Side chain choices in a minibinder against OsmC

The starting design is a 63-residue minibinder, a short strand followed by three helices, modelled against the bacterial osmotically inducible protein OsmC. Its strand pairs with a target strand, and its helices lie across the neighbouring surface.

Target sequence: MSKRHKVEFPGSNGARLAGILEMPEGREPRAYALFAHCFTCGKDVLSASRVARRLADLGIAVLRFDFTGLGESQGSFADTNFSSNVEDLLCAAGFLRKVHRPVDLLIGHSLGGAAVLAAAGDIPEARAIVTIAAPASPDHVVKQFACTLDTIRHQGQAEVELAGRPFVIKKQFLDDLDKHKADYIGDLGRPLLIYHSPVDRTVSIDEAAEIYNRARHPKSFISLDRADHLLTRRADADYLANTLAAWAEPYLSGKRG

Starting binder: HTIRIDPNDPEQVVSFGMFAFFLADLAGVTLGELLGEEEAEVLRELLEQARKIANRQDEEADN

Here is the predicted structure of the unmutated complex.
């Protein structure tokens, strides 16, 4: 059984972030998890709610929240980027540290998985890390639009049409790409569990292979055989939460130092 | 030329959103500086629509 508690805490640039803390009912949590979801999936997406409730039934309290400019959180989406989302995640970890207990488990889905990997070095209290359908790093993902990049480099800009509206991307935004190499995955220093579906059409399973190859042991991979990127099937969310809790047990049962 | 994203396909919308979001970060700018302020808001709305579509599919899969 679980109880949902609405919480608020300051995020990057002072924006008030909206969150939900899913708590075990009738007992003290044995661990706290921080769940960073994809940037539009937020705290109210059914798959995130199902994972959080299932983990809470297994004794793991779960904080999930809306990033700056999304859902019920303050701020403007236009003023954000990946680094500001990493900062929001650090603020959420700070909220748990200050108000409850230091986070034990970092869980990131999609963009949130990339954020968790980038943030882990600044959340040393976390004892284990989990990624779900995650791109490996910003630079790795951007290279997968190679034809778009070639057009921008050759013609000075590229146009992408979405819902009948043109979005223009200019060459100047490519000038520093080679300066940004993500090497923090090899330095996590904590156990890592990687979930990915081979049929994910949004983020290729090759991203999970990249994460796995760059990470050091202990590391594990679990296939979500039939899952889509957003985990819309209930059985996939249940399977994920059950296997995650079982995997995490040896890392959560030890005493904090 | 022009790359077309189906606004009713959550996977394409999320894929473009991630590309733009990561590119903005690598370039050291905000999403609004990359795309334009109004265009960033359109993208936010389309990402919200993608979430609602996924939630309906989730409910249908449970039945």
């Amino acid at each position: 059984m679980s109880k949902r508690h609405k919480v608020e805490f300051p995020g990057s640039n002072g924006a008030r972030l909206a969150g939900i803390l899913e708590m075990p009912e009738g007992r003290e949590p044995r661990a706290y998890a921080l769940f960073a979801h994809c940037f539009t999936c937020g705290k109210d997406v059914l798959s995130a709610s199902r994972v959080a409730r299932r983990l809470a039934d297994l004794g793991i309290a779960v904080l999930r929240f809306d990033f700056t400019g999304l859902g019920e959180s303050q701020g403007s989406f236009a003023d954000t980027n990946f680094s500001s989302n990493v900062e929001d995640l650090l603020c959420a970890a700070g909220f748990l540290r200050k108000v409850h207990r230091p986070v034990d488990l970092l869980i990131g889905h999609s963009l949130g998985g990339a954020a968790v990997l980038a943030a882990a070095g600044d959340i040393p209290e976390a004892r284990a890390i989990v990624t779900i359908a995650a791109p490996a790093s910003p630079d790795h993902v951007v290279k997968q639009f190679a034809c778009t990049l070639d057009t921008i480099r050759h013609q000075g800009q590229a146009e992408v049409e979405l819902a009948g509206r043109p979005f223009v991307i200019k060459k100047q935004f490519l000038d520093d790409l080679d300066k940004h190499k993500a090497d923090y995955i090899g330095d996590l220093g904590r156990p890592l569990l990687i979930y990915h579906s081979p049929v994910d059409r949004t983020v290729s399973i090759d991203e999970a292979a990249e994460i796995y190859n760059r990470a050091r042991h202990p590391k594990s991979f679990i296939s979500l055989d039939r899952a889509d990127h957003l985990l819309t099937r209930r059985a996939d969310a249940d399977y994920l939460a059950n296997t995650l809790a079982a995997w995490a047990e040896p890392y959560l049962s030890g005493k904090r130092g | 030329h022009t790359i077309r994203i189906d606004p009713n396909d959550p996977e394409q919308v999320v894929s473009f959103g991630m590309f733009a979001f990561f590119l903005a970060d690598l370039a050291g700018v905000t999403l609004g500086e990359l795309l334009g302020e109004e265009e960033a808001e359109v993208l936010r709305e389309l990402l919200e629509q993608a979430r609602k579509i996924a939630n309906r599919q989730d409910e249908e899969a449970d039945n």

The binder's first helix faces a largely hydrophobic patch that includes target Phe82, Leu111 and Val142. The second makes backbone hydrogen bonds around target Ala78, and the third runs from target Arg165 to target Arg50.

Every structure and binding effect described here is computed, not measured. Each candidate makes substitutions in the current lead, the best binder so far, and is compared with it.

What happens when Phe22→Leu in the first helix is combined with Asp62→Asn near the binder's end?

Result: Predicted binding is about the same. Leucine keeps the contacts with target Phe82, Leu111, Pro138 and Val141 but falls short of target Ala114 and Pro135. Asparagine trades a salt bridge with target Arg50 for hydrogen bonds to the backbone of target Thr232 and Arg234. The starting design remains the current lead.

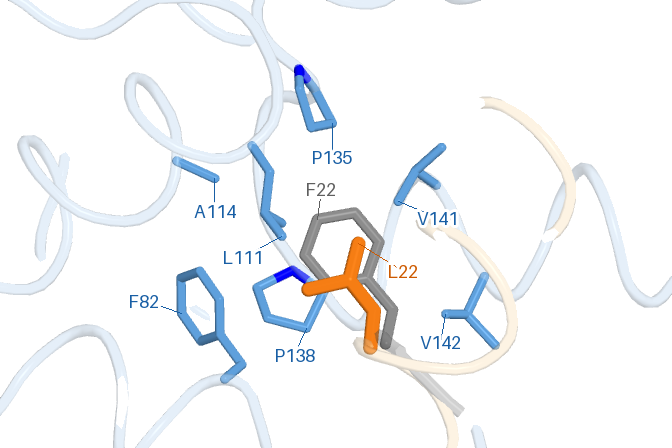
Phe22→Leu near target Phe82, Leu111 and Pro138, with the old side chain gray, the new one orange and target residues blue. Throughout, dashed lines are the polar contacts of just the one model drawn; the discussion ignores those that don't recur across predictions.

Does Pro7→Met, in the loop after the strand, make a difference?

Result: The prediction hardly moves. Both side chains rest against target Ala163, and the longer methionine finds no further partner.

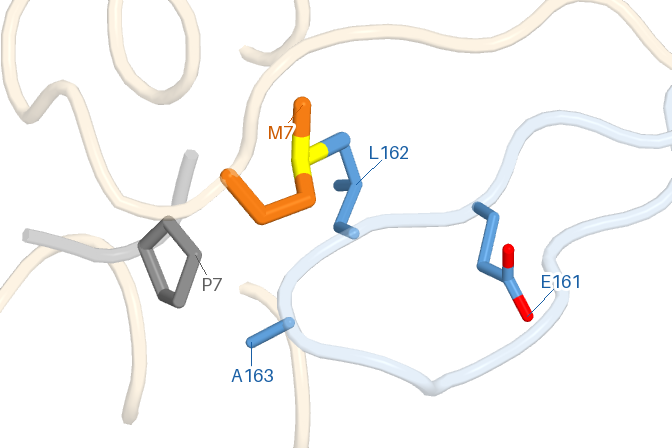
Pro7→Met beside target Glu161, Leu162 and Ala163.

How does Phe22→Ala, which cuts the side chain to a methyl group, fare?

Result: This candidate is predicted to bind more tightly and becomes the current lead. Alanine touches only target Pro138 and Val141, giving up the ring's other partners. Elsewhere, binder Glu11 gains a hydrogen bond to target Thr202. One reading is that the site is cramped for both phenylalanine and leucine, and a small residue lets the helix settle.

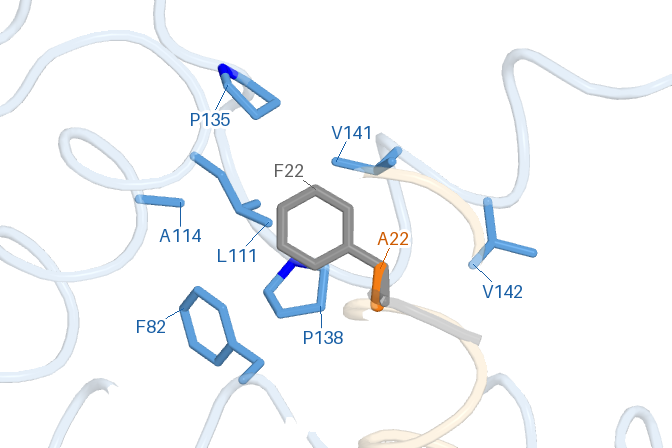
Phe22→Ala among target Phe82, Leu111, Pro138 and Val141.

What follows from Phe21→Met in the first helix together with Leu46→Met in the third?

Result: The pair comes out ahead in the prediction, and both are carried forward. Binder Met21 keeps the ring's contacts with target Phe39, Phe77, Asn81 and Leu111, loses target Thr40 and Thr80, and adds target Phe82. Binder Met46 stays on target Leu162 but leaves target Ala163. Flexible methionine may adapt better to these surfaces, though neither substitution can be credited alone.

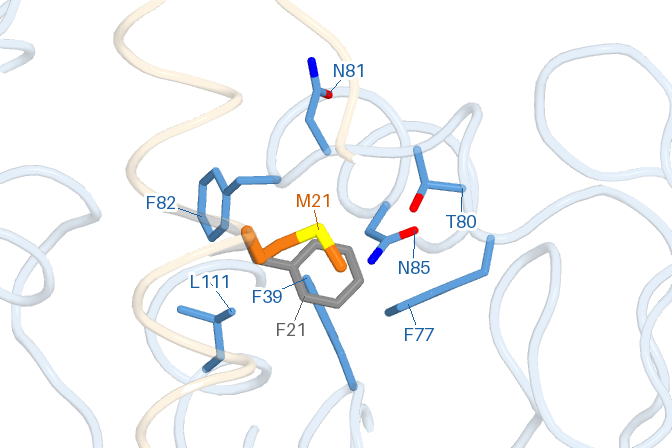
Phe21→Met among target Phe39, Phe77, Phe82 and Leu111.

What if Glu11→His and Glu33→Ser remove negative charge from the first and second helices?

Result: The candidate is level with the current lead in the prediction. Histidine preserves the hydrogen bond to target Thr202, removes the like charge beside target Asp228, and lies against that residue and target His229 and Leu230. Binder position 33 only grazes target Phe173 either way. The contacts do not explain why easing the repulsion brings no gain.

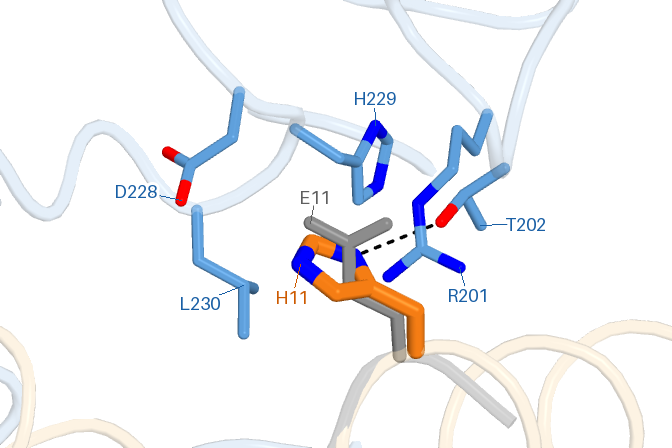
Glu11→His near target Thr202, Asp228, His229 and Leu230.

And how does a hydrophobic residue do there, with Glu11→Leu?

Result: Predicted binding is again essentially unchanged. Leucine touches target Leu230 and sheds both the hydrogen bond to target Thr202 and the repulsion from target Asp228. These effects may cancel, or, given the histidine result, the position may simply contribute little.

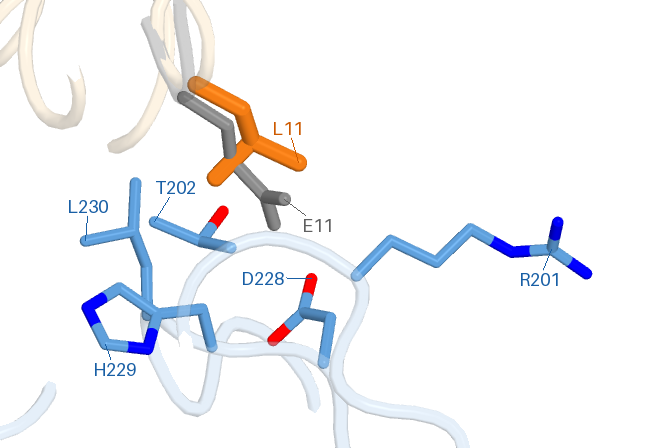
Glu11→Leu near target Thr202, Asp228 and Leu230.

What comes of Met21→Tyr, along with Thr30→Asn in the loop after the first helix?

Result: The pair neither strengthens nor weakens predicted binding appreciably. Tyrosine keeps most of methionine's partners and adds hydrogen bonds to target Asn85 and, backbone to backbone, target Phe82. Asparagine touches target Ala78 and Asp79 but lacks threonine's hydrogen bond to the former's backbone. A ring still seems acceptable at binder position 21, though the current lead keeps methionine.

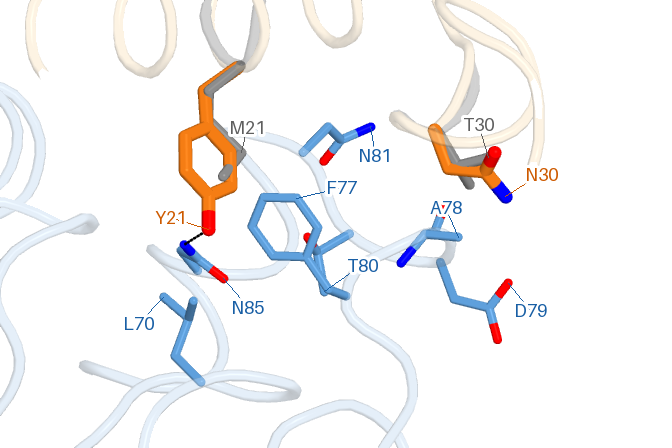
Met21→Tyr and Thr30→Asn with target Phe77, Ala78, Asp79 and Asn85.

Does Phe19→Leu, in the first helix, alter the outcome?

Result: The two designs are predicted to bind about equally. Leucine meets target Val142 and Phe145 just as phenylalanine does, suggesting that this hydrophobic contact does not require an aromatic ring.

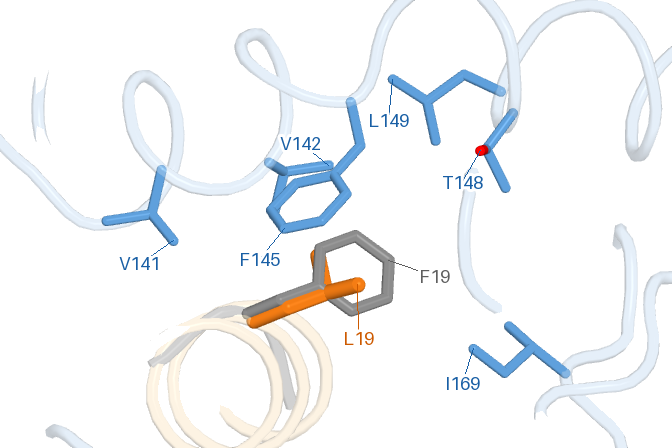
Phe19→Leu beside target Val142 and Phe145.

What does Leu26→Arg do by putting a positive charge late in the first helix?

Result: It leaves predicted binding where it is. Arginine forms a salt bridge with target Asp139 and a hydrogen bond to the backbone of target Lys179, but gives up leucine's contacts with target Pro138 and Val142. The polar gains plausibly offset the lost hydrophobic packing.

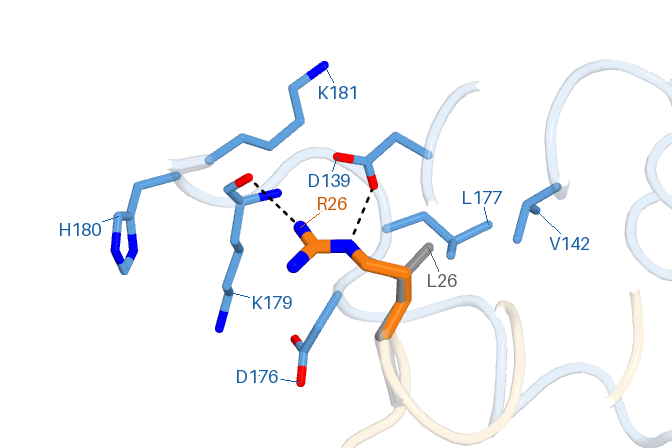
Leu26→Arg among target Asp139, Val142, Leu177 and Lys179.

How does Glu38→Trp, early in the third helix, compare?

Result: No clear difference emerges in the prediction. The salt bridge to target Arg165 gives way to tryptophan lying against the same residue. Aromatic rings can interact well with arginine, so one kind of contact may stand in for the other.

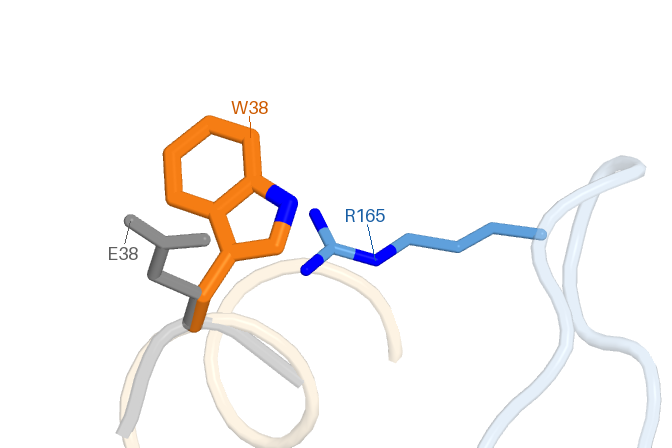
Glu38→Trp beside target Arg165.

What is the effect of Asp58→Ala, toward the far end of that helix?

Result: The substitution is predicted to strengthen binding and joins the current lead. Alanine retains the contacts with target Leu46 and Thr232, while the salt bridge to target Arg50 is replaced by a hydrogen bond from the binder's backbone. A carboxylate is costly to strip of water, so a methyl group may suit this partly hydrophobic spot better, even at the price of a charge pair.

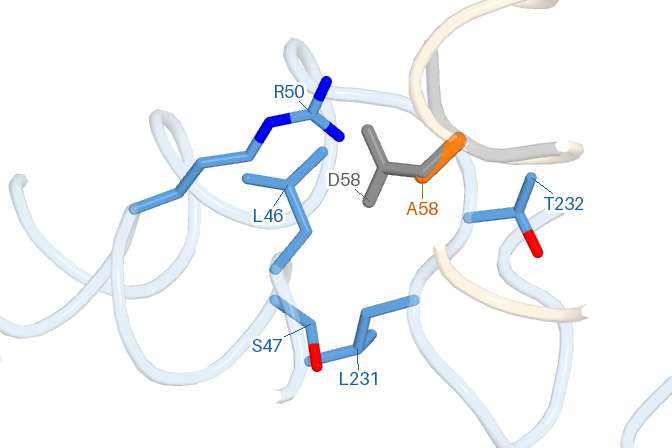
Asp58→Ala near target Leu46, Arg50 and Thr232.

Does lengthening an acidic side chain in the first helix, with Asp25→Glu, matter?

Result: Predicted binding holds steady. Glutamate keeps the hydrogen bonds to the side chain and backbone of target Ser83, and exchanges a contact with target Asn81 for one with target Pro138. Either acid appears able to satisfy this polar site.

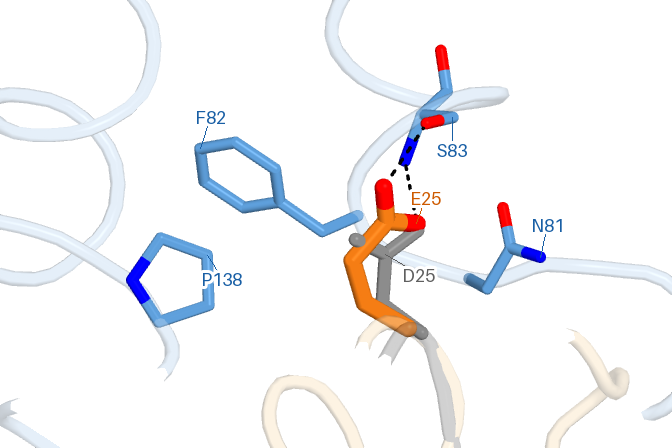
Asp25→Glu beside target Asn81, Phe82, Ser83 and Pro138.

What happens when Gly17→Tyr and Leu34→Phe add rings to the first and second helices?

Result: The candidate comes out about even in the prediction. Where glycine only brushes target Thr40, tyrosine reaches target Cys41 and Phe77 and hydrogen bonds to target Asn85. Phenylalanine keeps target Phe173 and adds target Ile169. However, binder Met21 loses its contact with target Phe77 and a backbone hydrogen bond with target Phe82, so the added bulk may displace as much as it contributes.

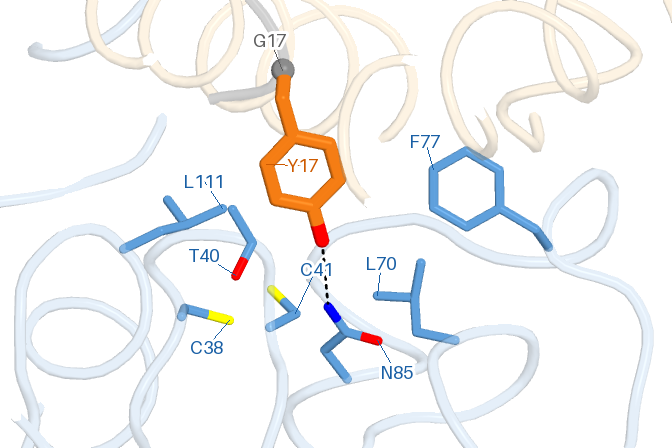
Gly17→Tyr among target Thr40, Cys41, Phe77 and Asn85.

How do Ile3→Leu in the strand and Arg44→Gln in the third helix fare together?

Result: They make little difference to predicted binding. Leucine stays on target Val160, swaps target Thr148 for target Phe145, and preserves the backbone pairing with target Glu159 and Glu161. Glutamine leans on target Phe77 as arginine does, so that contact seems not to need a charge.

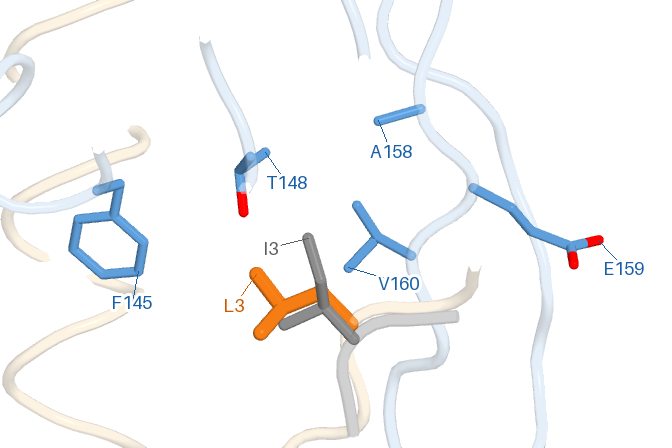
Ile3→Leu near target Phe145, Thr148 and Val160.

What about Arg4→Val in the strand, combined with Met21→Gly?

Result: This candidate comes out far behind in the prediction and is not kept. It cannot be placed reliably on the target, so its contacts are unknown. In the current lead, binder Arg4 forms a salt bridge with target Glu161, and binder Met21 sits among target Phe39, Phe77, Phe82 and Leu111. Valine cannot make that bridge, while glycine would empty the pocket and could loosen the helix. Either substitution, or both, may be responsible.

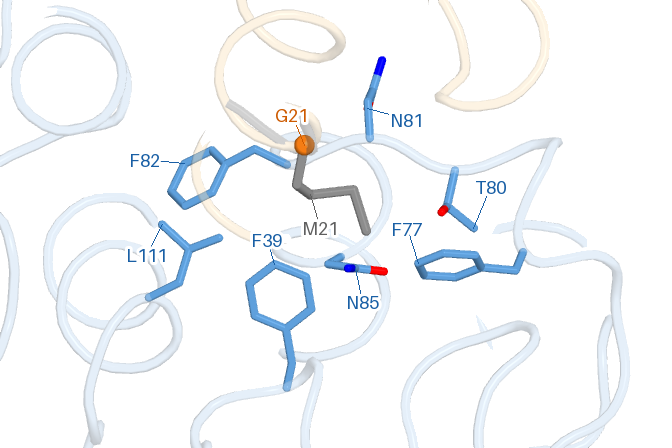
Met21→Gly laid onto the earlier design's pose, among target Phe39, Phe77, Phe82 and Leu111.

Does Glu59→Gln, late in the third helix, shift the balance?

Result: The prediction is much as before. Both side chains only skim target Leu46 and Arg50, so the charge probably has little to do here.

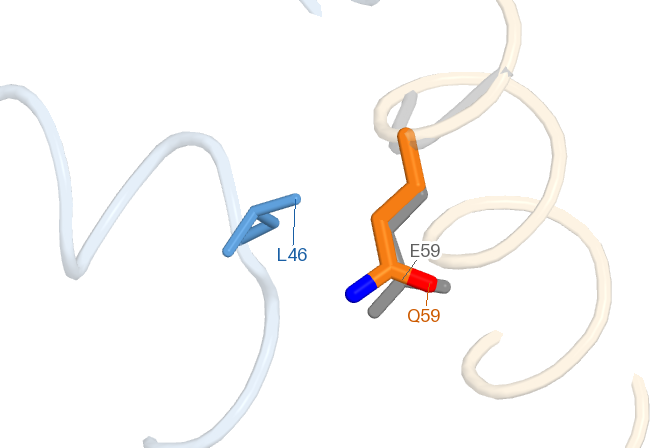
Glu59→Gln near target Leu46.

What does a smaller, more polar strand residue bring, with Ile3→Thr?

Result: The candidate is predicted to bind about as tightly as the current lead. Threonine loses target Thr148 but keeps target Val160 and the backbone hydrogen bonds to target Glu159 and Glu161. With leucine also tolerated, the strand pairing seems to matter more than the exact side chain.

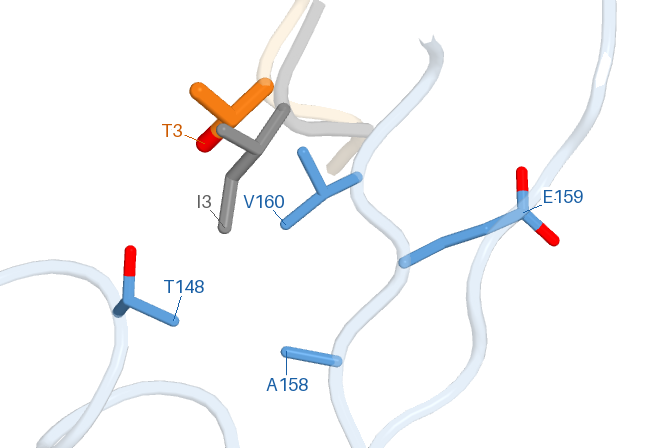
Ile3→Thr beside target Thr148, Glu159 and Val160.

The best design of the series carries Phe21→Met, Phe22→Ala, Leu46→Met and Asp58→Ala. It is predicted to bind far more tightly than the start, and its interface is modelled with confidence.

Final binder: HTIRIDPNDPEQVVSFGMFAMALADLAGVTLGELLGEEEAEVLREMLEQARKIANRQAEEADN

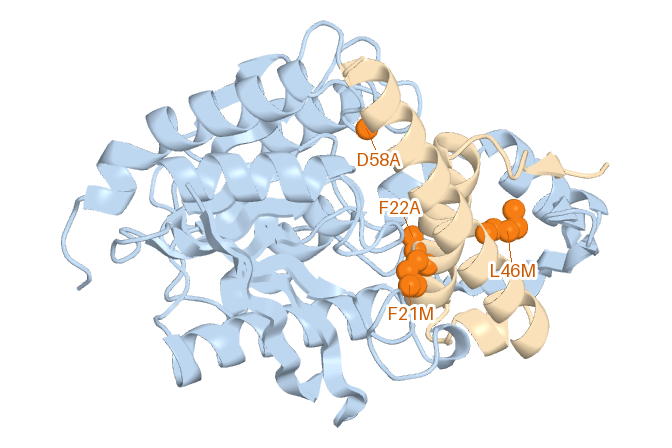
The whole final complex, with the target pale blue, the binder pale orange and the side chains that differ from the start as orange spheres.

What, then, does OsmC want from a binder? In the first helix, the predictions favor a small residue at binder position 22, facing target Pro138 and Val141, next to a substantial, largely hydrophobic one at 21, reaching target Phe39, Phe77 and Leu111. Methionine serves there, and tyrosine appears tolerated. Binder position 19 accepts phenylalanine or leucine, and 25 takes either acid for hydrogen bonding to target Ser83.

In the third helix, the predictions favor alanine over aspartate at binder position 58. Methionine at 46, against target Leu162, is supported only in combination with binder Met21. The best design also retains backbone hydrogen bonds from binder positions 3 and 5 to the target strand, and from 31 and 32 to target Ala78.

The predictions argue against bulk at binder position 22 and against losing binder Arg4 and Met21 together. They show no reward for the added rings at binder positions 17, 34 and 38 or the new salt bridge at 26. On this surface they appear to favor side chains that fit the available space over those that merely touch more of the target.